We started from a 115-residue nanobody set against a DUF3284 domain-containing protein from Schleiferilactobacillus. It lay across a mostly helical face of the target, with its CDR3 loop reaching over to the neighbouring strands. All structures and outcomes here came from computation, and none from measurement.

The target sequence was: MEIKETLNVPVKYLWHNILKSVLYDARKETGKPLTETQLTGLKYTKTFSNHQQATLQILTVEPEQEYAYTTTTARNAYTVRYVLTPAGDGKTTVVYTEKIDSKGGLQKANDFITSILLGWQRKRGFKKMLKQMEETYQQA

The starting nanobody was: QLQLVESGGGLVQAGGSMRLSCAASRNIFFPYMGWHRQAPGKQRELVAKIEYGITNYADSVKGRFTISRDNTKNTVYLQMNSLKVEDTAVYYCAAINLFTGGAYWGQGTQVTVSS

Numbering ran sequentially along each chain, with no antibody scheme. In CDR1, the binder's Phe29 rested against target Asn17, Met129, Gln132 and Met133, while Tyr52 of CDR2 covered target Gly125 and Phe126. CDR3 set Leu98 and Phe99 among largely hydrophobic residues, and its Thr100 and Tyr104 hydrogen-bonded to target Asp25. This design was our first baseline.

The first mutant, N27E with T100K, probably left the nanobody binding far less tightly, according to the prediction. Asn27 in CDR1 had touched target Lys20, and Thr100 had hydrogen-bonded to target Asp25 and Lys46. No reliable pose emerged. A long, positive lysine may have fitted poorly beside target Lys46, but the replacements were not tested separately.

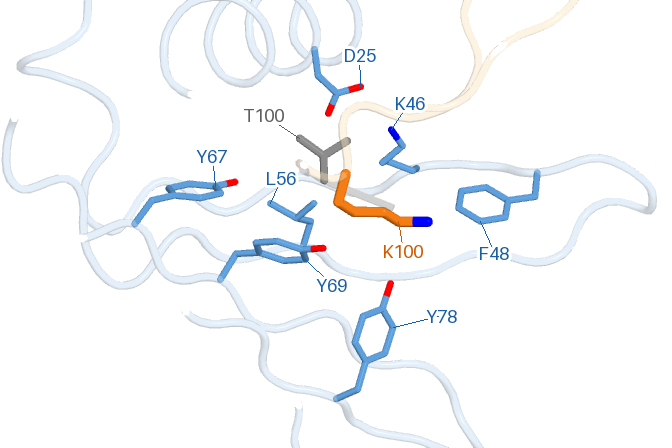
T100K is shown with target Asp25, Lys46 and Tyr67, the old side chain in gray, the new one in orange and target residues in blue. The close-ups each come from a single predicted structure, whose polar contacts are dashed; a bond that most other predictions lack is treated as absent in the text.

Versus the baseline, F29V with I54S was predicted to bind worse. Ile54 in CDR2 had made no steady contact, whereas Phe29 had lain against target Met129 and Met133. The mutant could not be placed with confidence, so we could only suspect that valine was too small to replace that ring.

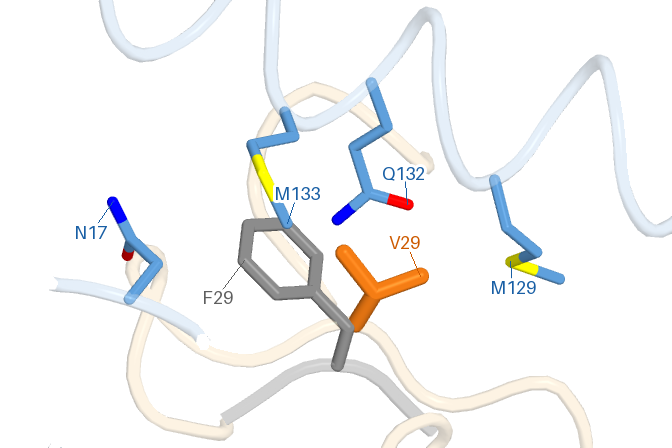
F29V is shown with target Asn17, Met129, Gln132 and Met133.

For F29I with T100D, the computed call was that binding went sharply down. Again there was no dependable pose. CDR1 gave up the same ring, and CDR3 gained a negative charge where threonine had bonded to target Asp25, which plausibly set up a repulsion.

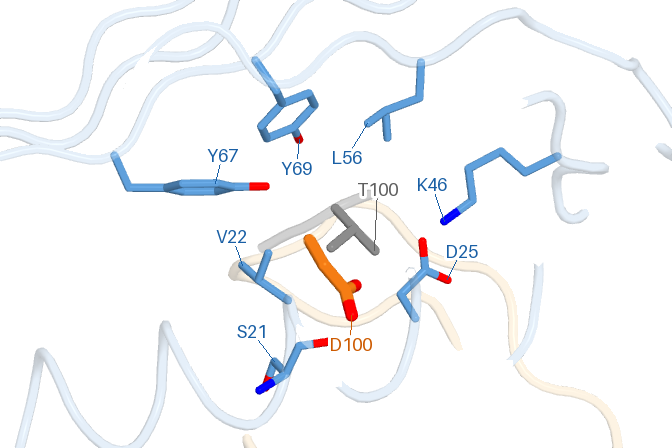
T100D is shown with target Val22, Asp25 and Lys46.

Under F99I with T100I, interaction with the target was expected to be disfavoured. The binder's Phe99 had nestled among target Ile18, Tyr82 and Met133. The new contacts were uncertain, but isoleucine offered neither the breadth of that ring nor the hydroxyl of Thr100, suggesting that hydrophobicity alone was not enough in this stretch of CDR3.

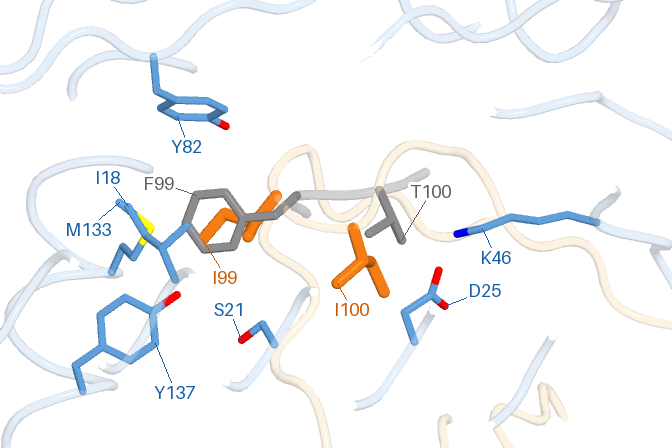
F99I and T100I are shown with target Ile18, Asp25, Lys46, Tyr82 and Met133.

Relative to the baseline, G101L with G102S probably bound far better, as modelled. Both CDR3 glycines had only grazed the target. Ser102 now hydrogen-bonded to target Asp25 and Lys46, and Leu101 reached lightly toward target Ile116 and Leu117, although the binder's Tyr52 lost target Phe126. A small hydroxyl can both donate and accept hydrogen bonds, which likely suited that charged pair, and replacing glycines may have steadied the loop. Both replacements entered the baseline.

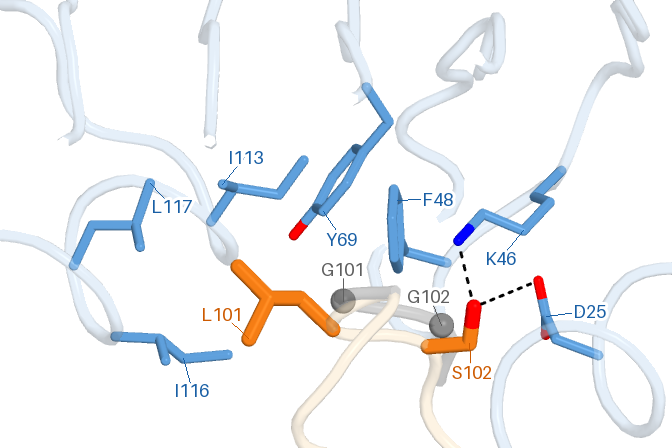
G101L and G102S are shown with target Asp25, Lys46, Ile116 and Leu117.

The predicted consequence of Y52L with S102R was greatly weakened binding. Tyr52 had leaned on target Arg122 and Gly125, and Ser102 had bridged target Asp25 and Lys46. With no trustworthy pose, either the lost CDR2 ring or a bulky positive charge near that lysine could have been responsible.

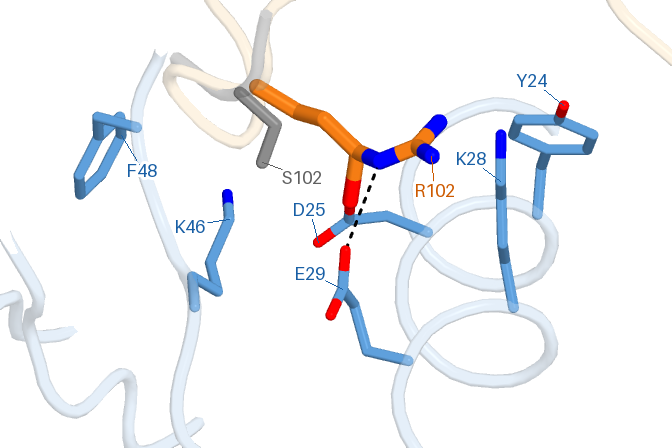
S102R is shown with target Asp25, Lys28, Glu29 and Lys46.

N97L with L98W, by the calculation, probably left the nanobody holding on much less tightly. In CDR3, Asn97 had hydrogen-bonded to the backbone of target Ser21, and Leu98 had fitted against target Phe126 and Met129. The mutant found no convincing placement. A leucine side chain could not make that bond, and tryptophan may have been too large for its site.

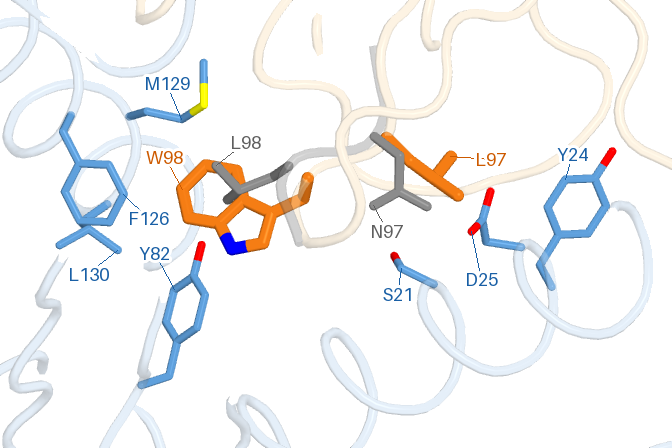
N97L and L98W are shown with target Ser21, Phe126 and Met129.

Against the baseline, S102G with Y104F was computed to bind worse. Each replacement removed a CDR3 hydroxyl. Gly102 merely brushed target Asp25 and Lys46, while Phe104 stayed against target Tyr24 and Lys28 but no longer bonded to Asp25. The binder's Phe99 also lost its backbone bond to target Tyr67. Contacts gained elsewhere apparently did not make up for the missing hydrogen bonds.

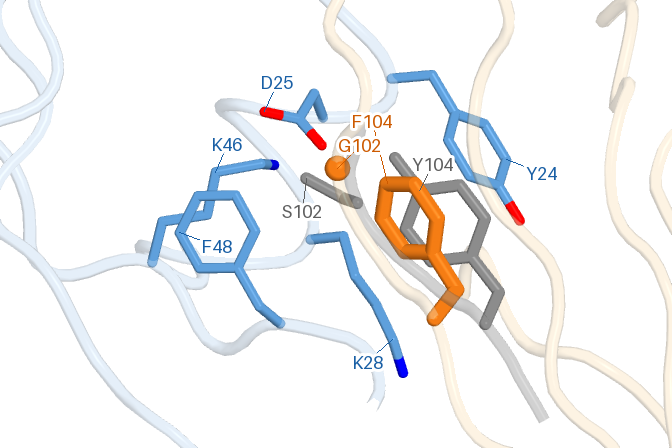
S102G and Y104F are shown with target Tyr24, Asp25, Lys28 and Lys46.

The call for F99L with S102N was that predicted binding fell steeply. Phe99 had sat against target Ile18, Tyr82 and Met133, and Ser102 had bonded to target Asp25 and Lys46. The new pose was too uncertain to read. Leucine may have underfilled the ring's site, and asparagine, though polar, may have been too long to stand in for serine.

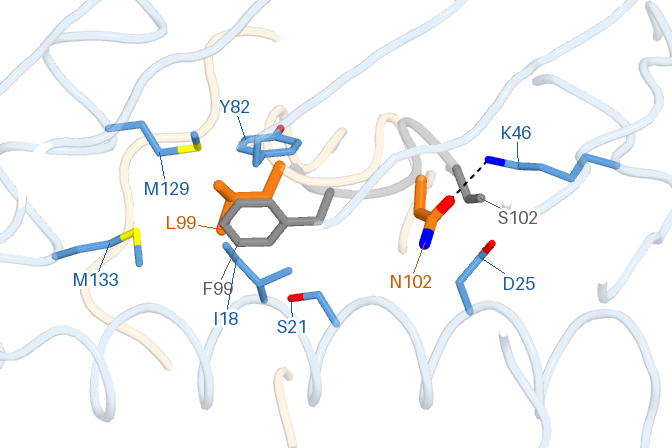
F99L and S102N are shown with target Ile18, Asp25, Lys46, Tyr82 and Met133.

Under I28F with A103Q, the modelled interaction was favoured. In CDR1, Phe28 lay against target Lys20, whereas isoleucine had met target Ser21 and Tyr24. In CDR3, alanine had hardly reached the target, but the longer, polar Gln103 hydrogen-bonded to target Ser49. The binder's Tyr52 also regained target Phe126. Either replacement may have helped through its added reach, and both were carried forward.

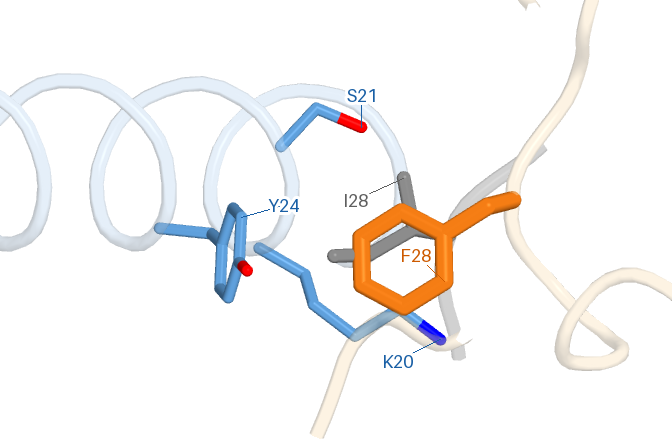
I28F is shown with target Lys20, Ser21 and Tyr24.

Relative to that new baseline, P31S with I96T was predicted to bind better. Position 31 in CDR1 only skimmed target Met129, before and after, and position 96 in CDR3 held no steady contact, so their own contacts did not explain the gain. Elsewhere, Phe28 picked up target Tyr24 and Thr100 bonded to target Asp25, while Tyr104 left target Lys28. Perhaps the loops had settled differently. Both replacements joined the baseline.

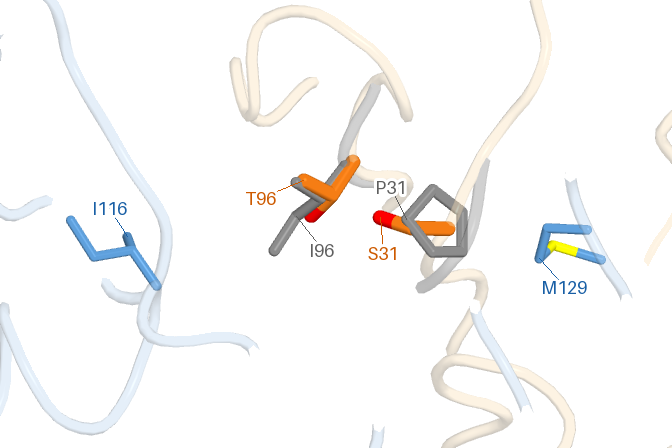
P31S and I96T are shown with target Ile116 and Met129.

The computed consequence of Y52A with S102Y was weakened binding. Tyr52 had spanned target Leu118, Arg122, Gly125 and Phe126, and alanine kept only Gly125. Tyr102 spread over more of the target and bonded to its Glu29, but gave up serine's bonds to target Asp25 and Lys46. The new contacts apparently did not repay those losses.

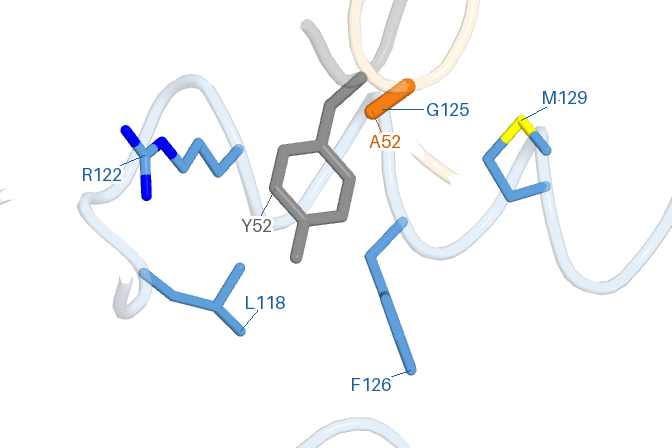
Y52A is shown with target Leu118, Arg122, Gly125 and Phe126.

F30L with T100N probably left the nanobody binding far less tightly, as modelled. Position 30 in CDR1 only grazed target Met129 either way. Asn100 bonded to the backbone of target Ser21, but lost threonine's contact with target Val22 and its bonds to Asp25 and Lys46. The binder's Glu51 also lost its salt bridge to target Arg122. Threonine's pairing of a methyl with a hydroxyl may have been what suited this partly nonpolar, partly charged spot.

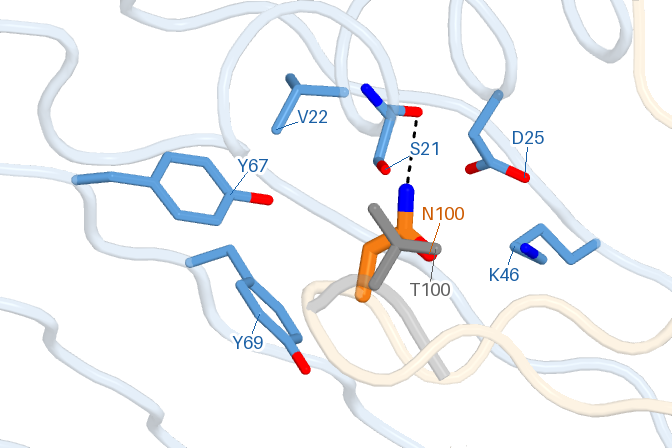
T100N is shown with target Ser21, Val22, Asp25 and Lys46.

Versus the baseline, Y52S with F99M was expected to bind far worse. Ser52 retained only target Gly125. Met99 still met target Ile18 and Tyr82, and added Ser21 and a backbone bond to Tyr67, but no longer reached Asn17 or Met133. Giving up two broad aromatic surfaces was the likely cost.

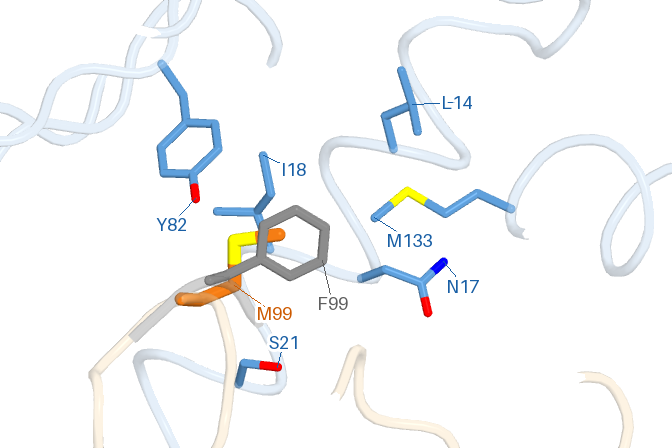
F99M is shown with target Asn17, Ile18, Tyr82 and Met133.

For F30M with Q103Y, the call was that predicted binding went down. Met30 still skimmed target Met129, and Tyr103 rested on target Ser49 as glutamine had. Elsewhere, despite some added contacts, Thr100 and Tyr104 lost their bonds to target Asp25, and framework Leu2 its backbone bond to target Tyr24. The harm may therefore have been indirect.

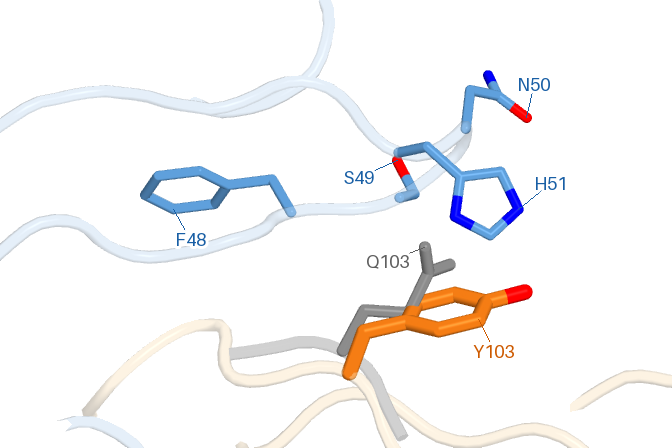
Q103Y is shown with target Phe48, Ser49, Asn50 and His51.

The best design overall thus carried I28F, P31S, I96T, G101L, G102S and A103Q. Its interface was confidently modelled, and it was predicted to bind far better than the start.

Its sequence was: QLQLVESGGGLVQAGGSMRLSCAASRNFFFSYMGWHRQAPGKQRELVAKIEYGITNYADSVKGRFTISRDNTKNTVYLQMNSLKVEDTAVYYCAATNLFTLSQYWGQGTQVTVSS

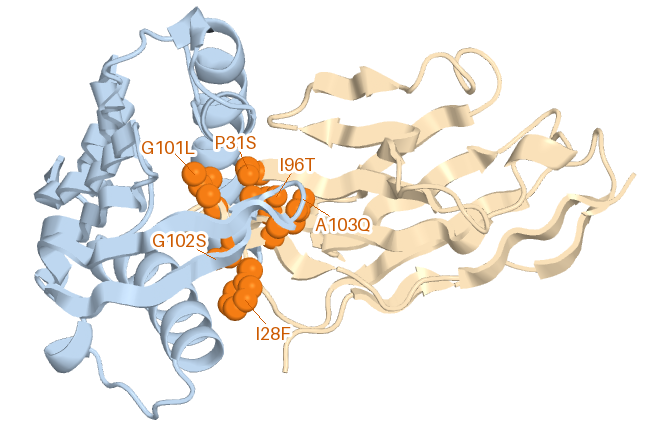
The whole final complex is shown, with the target pale blue, the binder pale orange and the side chains that differ from the start as orange spheres.

So what did this target want? Because replacements came in pairs, the lesson at any single position remained an inference. The predictions favoured aromatic rings at binder positions 29, 52 and 99, with leucine at 98, against the target's helices. They favoured hydroxyls at Thr100, Ser102 and Tyr104 around target Asp25 and Lys46, supported by Asn97 bonding to target Ser21 and Glu51 pairing with target Arg122. Added reach at binder positions 28, 101 and 103 accompanied gains, as did small polar residues at 31 and 96. The predictions went against mutants that traded away those three rings, enlarged Leu98, or put charge or extra bulk in place of the small hydroxyls at 100 and 102.